Researcher: The target is a MORN repeat-containing protein from a Gemmatimonadota bacterium: MLQELLAKWRSRNDGPYEDYHDNGELWMKGSYSDGKEDGPFESFFKNGQPEWVCSFAKGELNGPFESYHEDGQLESKGSYSHGKKCGEWTEGTETVRYPSCPPARD

The starting binder is a nanobody: QVQLQESGGGLVQAGGSLRLSCAASGSISRFYIVGWYRQAPGKQRELVAHSFMFGRTEYADSVKGRFTISRDNAKNTVYLQMNSLKPEDTAVYYCNAREGFNPSRGNQYWGQGTQVTVSS

Predicted complex (target, then binder):
């Protein structure tokens, strides 16, 4: 009963998500499934330039990540798995190595 | 359910420093926003600082240049370094963490608070 009602509530709120800066420009967009972040998410600086792009699976960071400075130059790039950085990352001018990414599973 | 527990408050003279810690019972890497709020007697709770998931920070004007928020995801801990403290910084300081970017789709958690008292 309660779990069934919660599932209906979460399903009602699923789908595309957008939010905006105080100046009205797009701040963030993505989507929700089962009440959790799912698929690509992107954010933007007030000037419209991309701030970061990432991917979620069932509410956890999972997949490619990139972030940028306000002038469009790459700030960091790498991958997440189960909410944690994995594999090789570019962080500024440095290469940083985290534990290997787990193999994808379908 | 994540629990947040603040520590590091206390009595300090004006001009002094304190470092507050907020230990989480679970991973904070999934929280898009963690932060510190404060409430002085008879006043509304006000934002002190936010730390966003990918490194951006925000501060109340009254604390800019004096306070620094940081997070250590490996230790599941959020910090507030408070320098150049003033009597008007006297308050109960609360740790806050929010799942997701839309509060209606995720949980928000609060600590019990830690008292900071700055004597003149």
């Amino acid at each position: 009963m309660l779990q069934e009602l919660l599932a209906k509530w979460r399903s009602r709120n699923d789908g595309p998500y957008e939010d905006y800066h105080d100046n009205g420009e797009l701040w963030m967009k993505g989507s929700y499934s089962d009440g959790k972040e799912d698929g690509p998410f992107e954010s933007f600086f007030k000037n419209g330039q991309p701030e970061w792009v990432c991917s979620f699976a069932k509410g956890e960071l999972n997949g490619p990540f990139e972030s940028y400075h306000e002038d469009g130059q790459l700030e960091s790039k790498g991958s997440y798995s189960h909410g944690k950085k994995c594999g090789e990352w570019t962080e500024g001018t440095e290469t940083v190595r985290y534990p290997s990414c787990p193999p994808a599973r379908d | 359910q994540v629990q947040l527990q603040e520590s590091g408050g206390g009595l300090v003279q004006a001009g002094g420093s304190l470092r507050l810690s907020c230990a989480a019972s679970g991973s904070i890497s999934r929280f898009y926003i963690v932060g510190w709020y404060r409430q002085a007697p008879g006043k509304q709770r006000e934002l002190v600082a936010h730390s966003f998931m990918f490194g951006r920070t925000e501060y109340a004007d009254s604390v800019k240049g004096r306070f620094t928020i940081s997070r250590d995801n490996a230790k599941n801990t959020v910090y507030l370094q408070m320098n150049s403290l003033k009597p008007e910084d006297t308050a109960v300081y609360y740790c806050n963490a929010r799942e997701g970017f839309n509060p209606s789709r995720g949980n928000q958690y609060w600590g019990q608070g830690t008292q900071v008292t700055v004597s003149s």

How does it sit?

Modeller: Every structure and binding effect here is a prediction, not an experimental finding. Numbering runs sequentially along each chain. In the binder's CDR2, Phe54 nestles against target Trp52, Cys54, Leu61, Phe65 and Tyr80, Met53 touches Leu61, and Arg56 forms a salt bridge with Glu51. In CDR3, Phe101 meets target Tyr17, Met28, Phe41 and Trp52. In CDR1, Tyr32 rests on target Glu37 and Phe56.

Researcher: Should Arg56Tyr be considered a gain-of-binding mutant?

Modeller: No, it is predicted to lose binding. Arginine pairs with target Glu51, whereas the mutant cannot be placed reliably, leaving the cause uncertain.

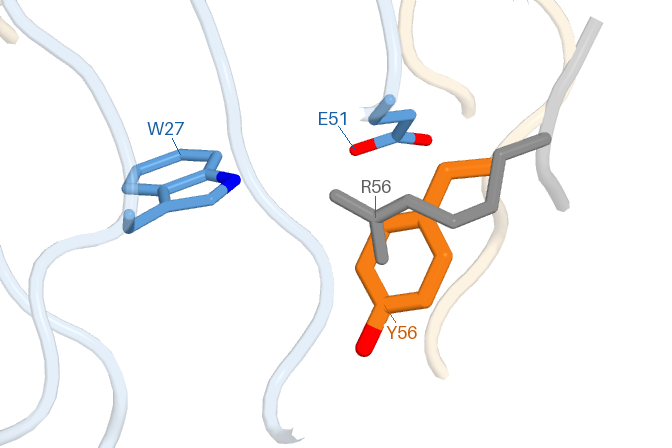
Arg56Tyr near target Trp27 and Glu51, with the old side chain gray, the new one orange and target residues blue. These views use one predicted model apiece and draw its polar contacts as dashes; the text counts only contacts that most of the models share.

Researcher: Would I regret ordering Phe52Asp, in CDR2?

Modeller: Probably; predicted binding gets worse. Phe52 has no consistent target contact and the mutant's pose is uncertain, so contacts don't explain this.

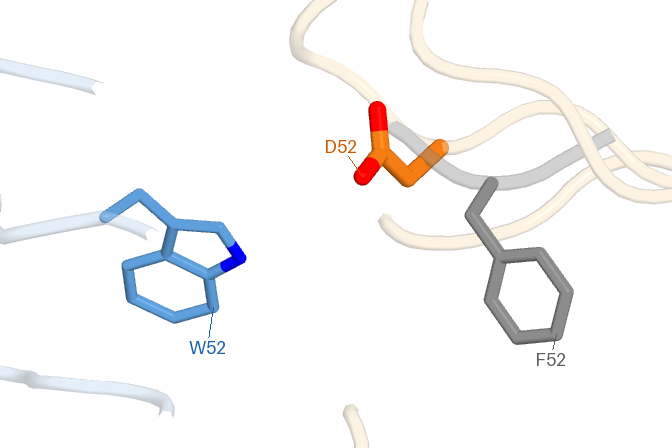
Phe52Asp with target Trp52.

Researcher: Rate Phe101His as positive, negative or null for affinity.

Modeller: Negative, the model suggests, with no dependable pose. Histidine is more polar and probably suits the greasy patch around target Met28, Phe41 and Trp52 less well.

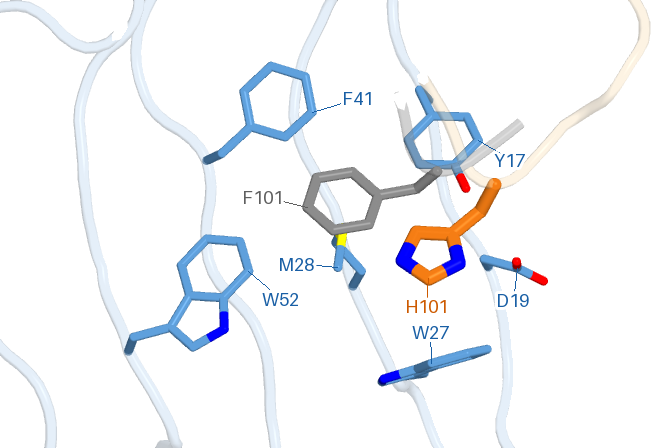
Phe101His with target Tyr17, Met28, Phe41 and Trp52.

Researcher: What happens to affinity with Arg105Leu, in CDR3?

Modeller: Predicted affinity rises, and this becomes the working design. Arginine hydrogen-bonds to target Asn13's backbone and leans on target Tyr32; leucine packs against both residues. That nonpolar fit may outweigh losing the hydrogen bond and binder Phe101's contact with target Tyr17.

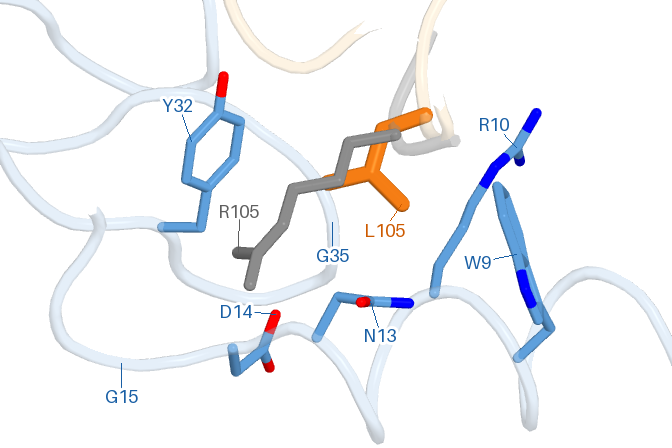
Arg105Leu with target Asn13 and Tyr32.

Researcher: On that background, does Arg56Tyr tighten or loosen the complex?

Modeller: It loosens the modelled complex. Arginine's packing and charge pairing with target Glu51 give way to an unresolved pose, so Arg56 stays.

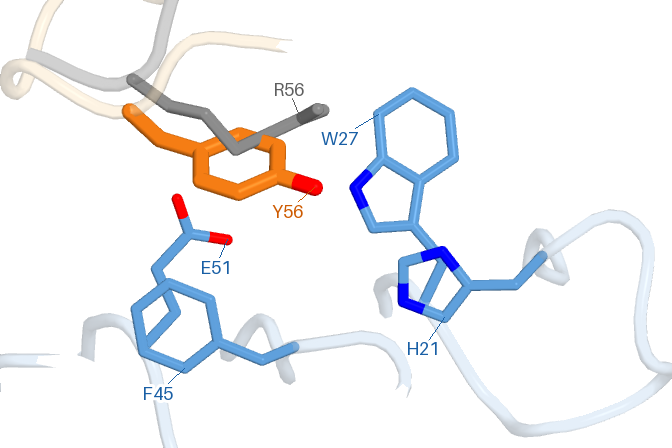
Arg56Tyr with target His21, Trp27, Phe45 and Glu51.

Researcher: Does Phe54Leu count as a gain of binding?

Modeller: No, it loses binding in the prediction, and its placement is unclear. Leucine remains hydrophobic but may be too small to span the target patch around Trp52, Phe65 and Tyr80.

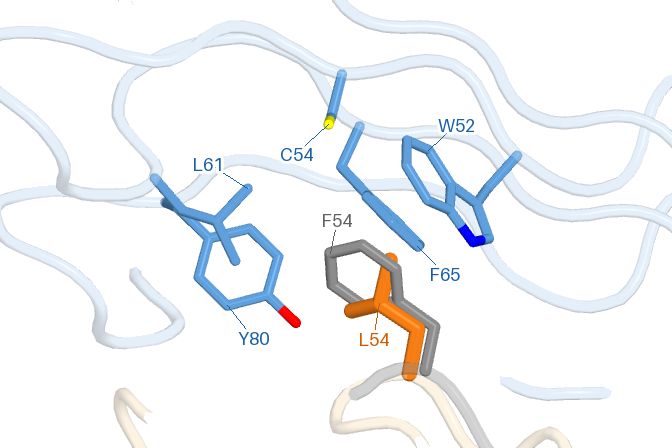
Phe54Leu with target Trp52, Cys54, Leu61, Phe65 and Tyr80.

Researcher: Is Pro103Leu, in CDR3, something I'd regret ordering?

Modeller: Not really; expected binding is about unchanged. Proline only grazes target Tyr17, and leucine finds no lasting partner. The working design keeps proline.

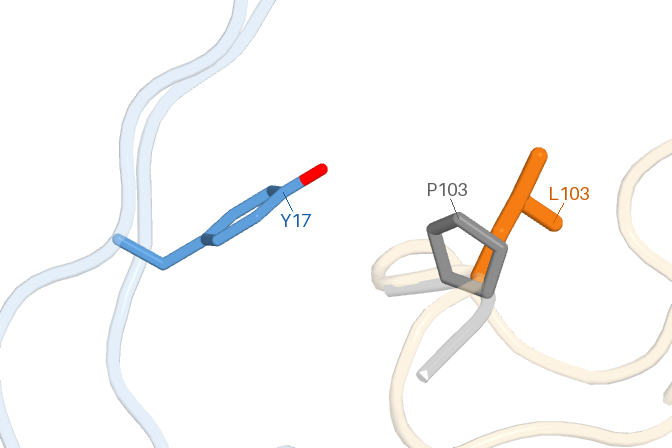
Pro103Leu with target Tyr17.

Researcher: How would you rate the binder substitution Tyr32Arg?

Modeller: Positive for predicted affinity, and it is carried forward. In the working design, tyrosine lies against target Trp27 and Met28. Arginine instead forms a salt bridge with target Glu37, rests on Phe56 and hydrogen-bonds to Gly59's backbone. A long chain with a charged tip seems suited to this mixed surface.

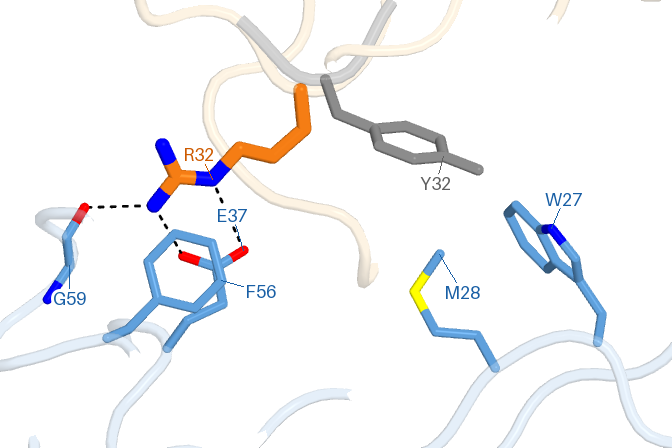
Tyr32Arg with target Trp27, Met28, Glu37, Phe56 and Gly59.

Researcher: What does Arg56His do to affinity?

Modeller: Computed affinity holds about steady. Here arginine only brushes target His21, Trp27 and Glu51, while histidine settles against Trp27, apparently an even trade. Arg56 remains.

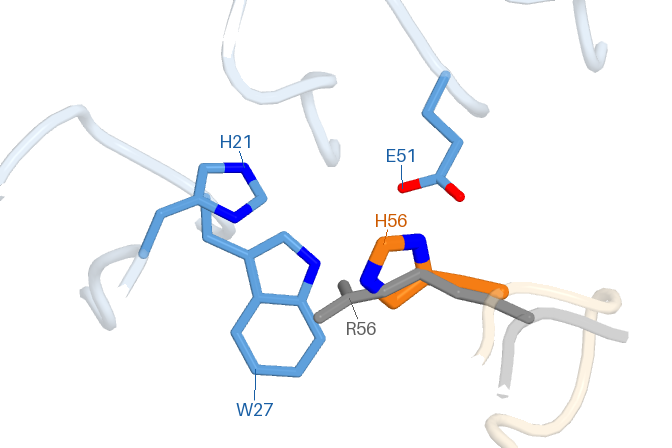
Arg56His with target His21, Trp27 and Glu51.

Researcher: Does Gly106Tyr, in CDR3, tighten or loosen the complex?

Modeller: It loosens it in the model. Glycine hardly reaches target Gly35; tyrosine lies against target Tyr32 and hydrogen-bonds to Glu37 and Gly35's backbone. These added contacts don't explain the loss, though the loop may need glycine's flexibility.

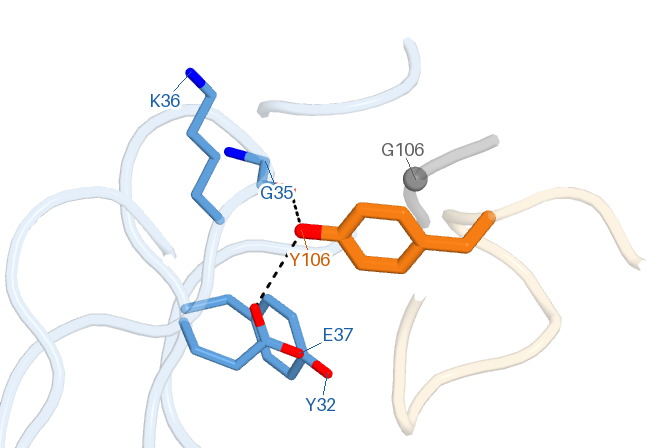
Gly106Tyr with target Tyr32, Gly35 and Glu37.

Researcher: Is Ser104Asp, in the same loop, a gain-of-binding mutant?

Modeller: No, it is predicted to be roughly neutral. A glancing contact with target Asn13 gives way to packing against Trp9, without evident benefit. Serine stays.

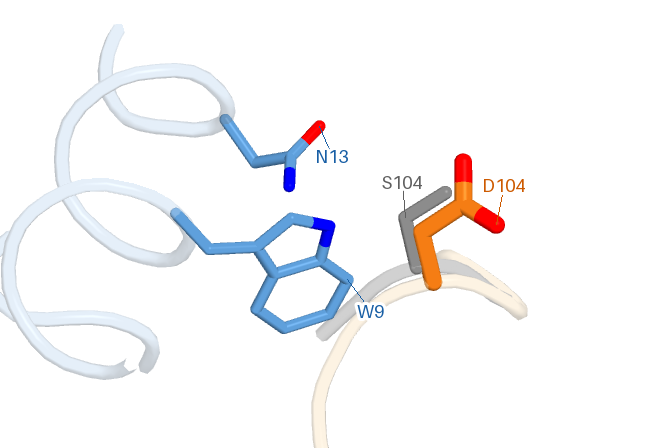
Ser104Asp with target Trp9 and Asn13.

Researcher: Would I regret ordering Gly100Ser, also in CDR3?

Modeller: No, it improves predicted binding and joins the working design. Glycine only skims target Tyr32 and Glu37, while serine hydrogen-bonds to both. Its small hydroxyl probably reaches these polar loop residues without crowding them.

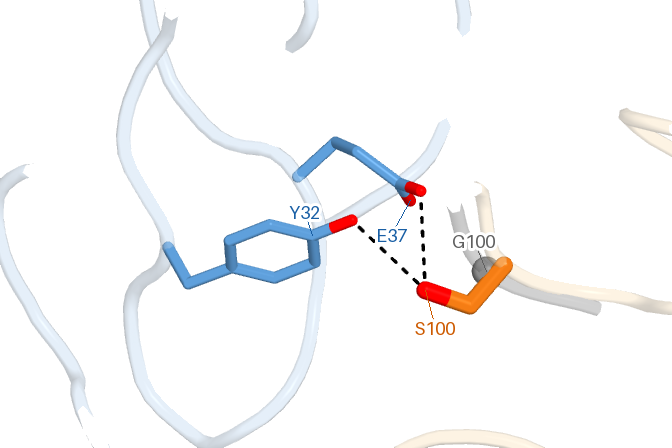
Gly100Ser with target Tyr32 and Glu37.

Researcher: Is Arg32Val positive, negative or null?

Modeller: Negative, by the prediction. Arginine's contacts with target Glu37, Phe56 and Gly59 disappear, and nothing stable replaces them. Valine presumably lacks both the reach and the charge.

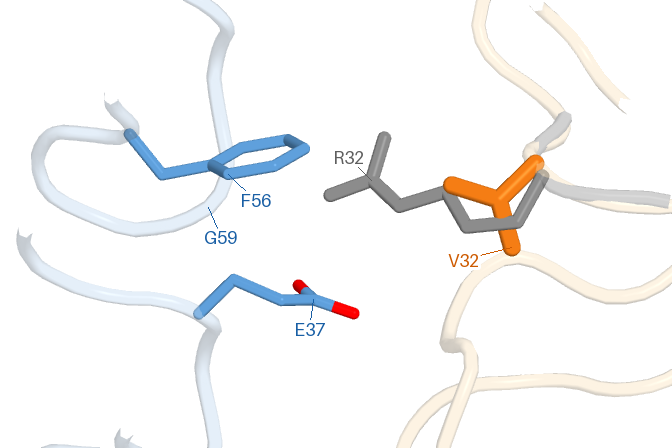
Arg32Val with target Glu37, Phe56 and Gly59.

Researcher: What happens to affinity when Phe54Lys is introduced?

Modeller: Predicted affinity falls sharply, and no trustworthy pose emerges. Phenylalanine fits the hydrophobic patch around target Trp52 and Phe65, where burying lysine's charge would likely be costly.

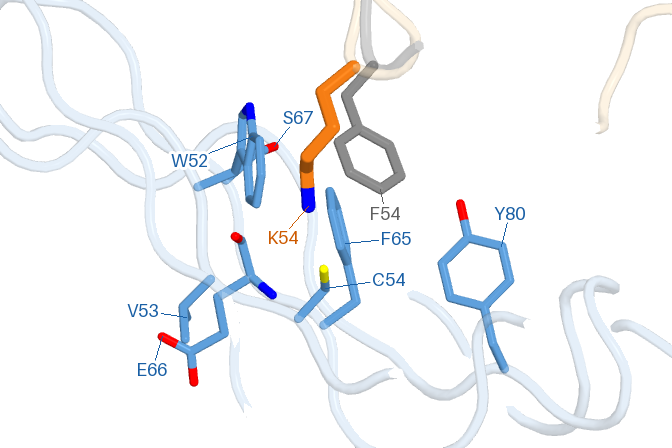
Phe54Lys laid onto the earlier design's pose, with target Trp52, Cys54, Phe65 and Tyr80.

Researcher: Does Phe54Tyr tighten or loosen the complex?

Modeller: It greatly loosens the modelled complex. Tyrosine still touches target Trp52 and Phe65, adding a hydrogen bond to Trp52, but loses Cys54, Leu61 and Tyr80. Accommodating the hydroxyl may pull the ring from its seat.

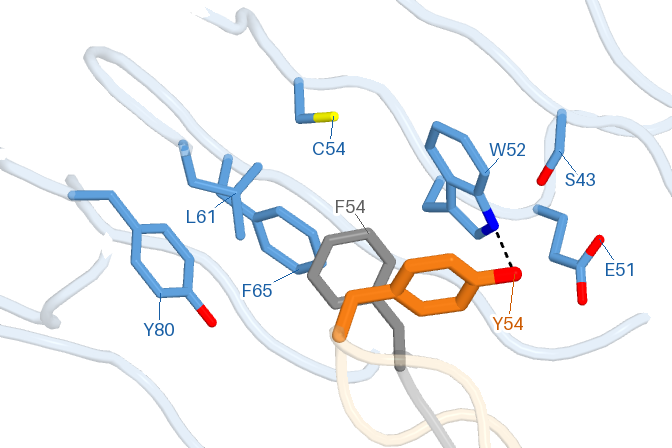
Phe54Tyr with target Trp52, Cys54, Leu61, Phe65 and Tyr80.

Researcher: Should Arg56Asn be considered a gain?

Modeller: No, predicted binding is about the same, so arginine stays. Its salt bridge with target Glu51, present again in the working design, is exchanged for packing against Trp52 and a hydrogen bond to Glu75. Binder Ile33 and His50 also gain contact with target Trp27, and binder Phe52 with target Trp52, which may compensate.

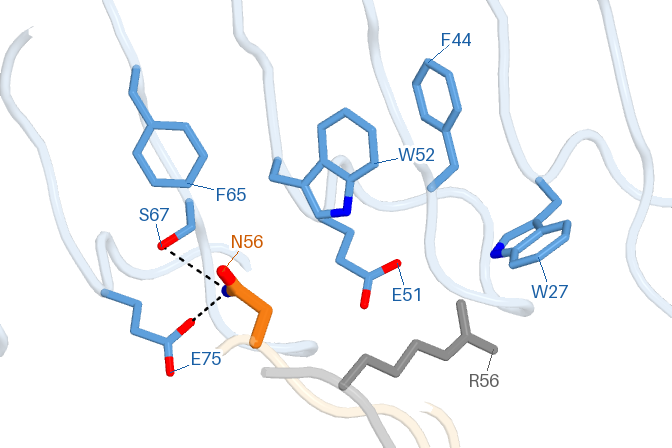
Arg56Asn with target Trp27, Glu51, Trp52 and Glu75.

Researcher: Is Arg32Lys an order I'd regret?

Modeller: Not really; computed binding is essentially unchanged. Lysine keeps the interactions with target Glu37, Phe56 and Gly59, suggesting that length and positive charge are what matter. Binder Met53 also picks up target Phe56, but the working design retains arginine.

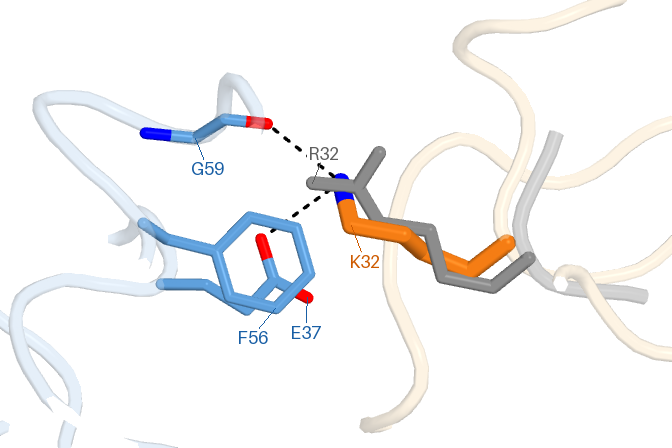
Arg32Lys with target Glu37, Phe56 and Gly59.

Researcher: Which design comes out best overall?

Modeller: The one combining Arg105Leu, Tyr32Arg and Gly100Ser: QVQLQESGGGLVQAGGSLRLSCAASGSISRFRIVGWYRQAPGKQRELVAHSFMFGRTEYADSVKGRFTISRDNAKNTVYLQMNSLKPEDTAVYYCNARESFNPSLGNQYWGQGTQVTVSS

It is predicted to bind far better than the start, with moderate confidence in its interface.

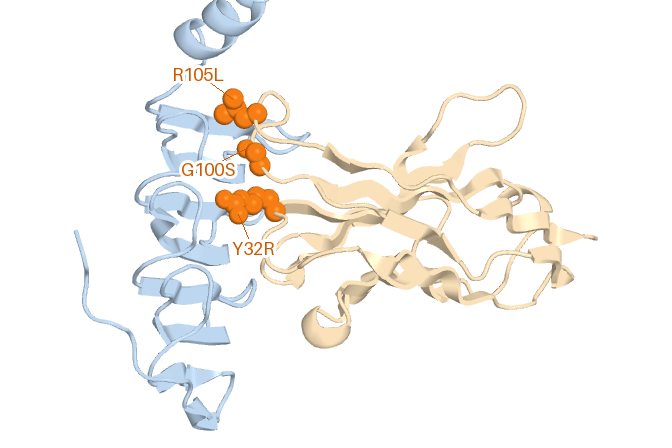
The final complex, with the target pale blue, the binder pale orange and the side chains from Tyr32Arg, Gly100Ser and Arg105Leu as orange spheres.

Researcher: What does this target want from a binder?

Modeller: The predictions favor phenylalanines at binder positions 54 and 101, covering the target's hydrophobic strands and neighbouring loop residues. Around target Glu37, they favor a long, positive side chain at binder position 32 and a small hydrogen-bonding serine at 100. Leucine at 105 suits the surface by target Tyr32.

Binder position 56 is more permissive: histidine and asparagine match arginine, so its salt bridge seems dispensable. Tyrosine fares worse there, perhaps through bulk, though on different backgrounds.

The predictions argue most strongly against lysine or tyrosine at binder position 54. They also disfavor leucine there, histidine at 101, valine at 32, aspartate at 52 and tyrosine at 106, where extra contacts come with weaker predicted binding.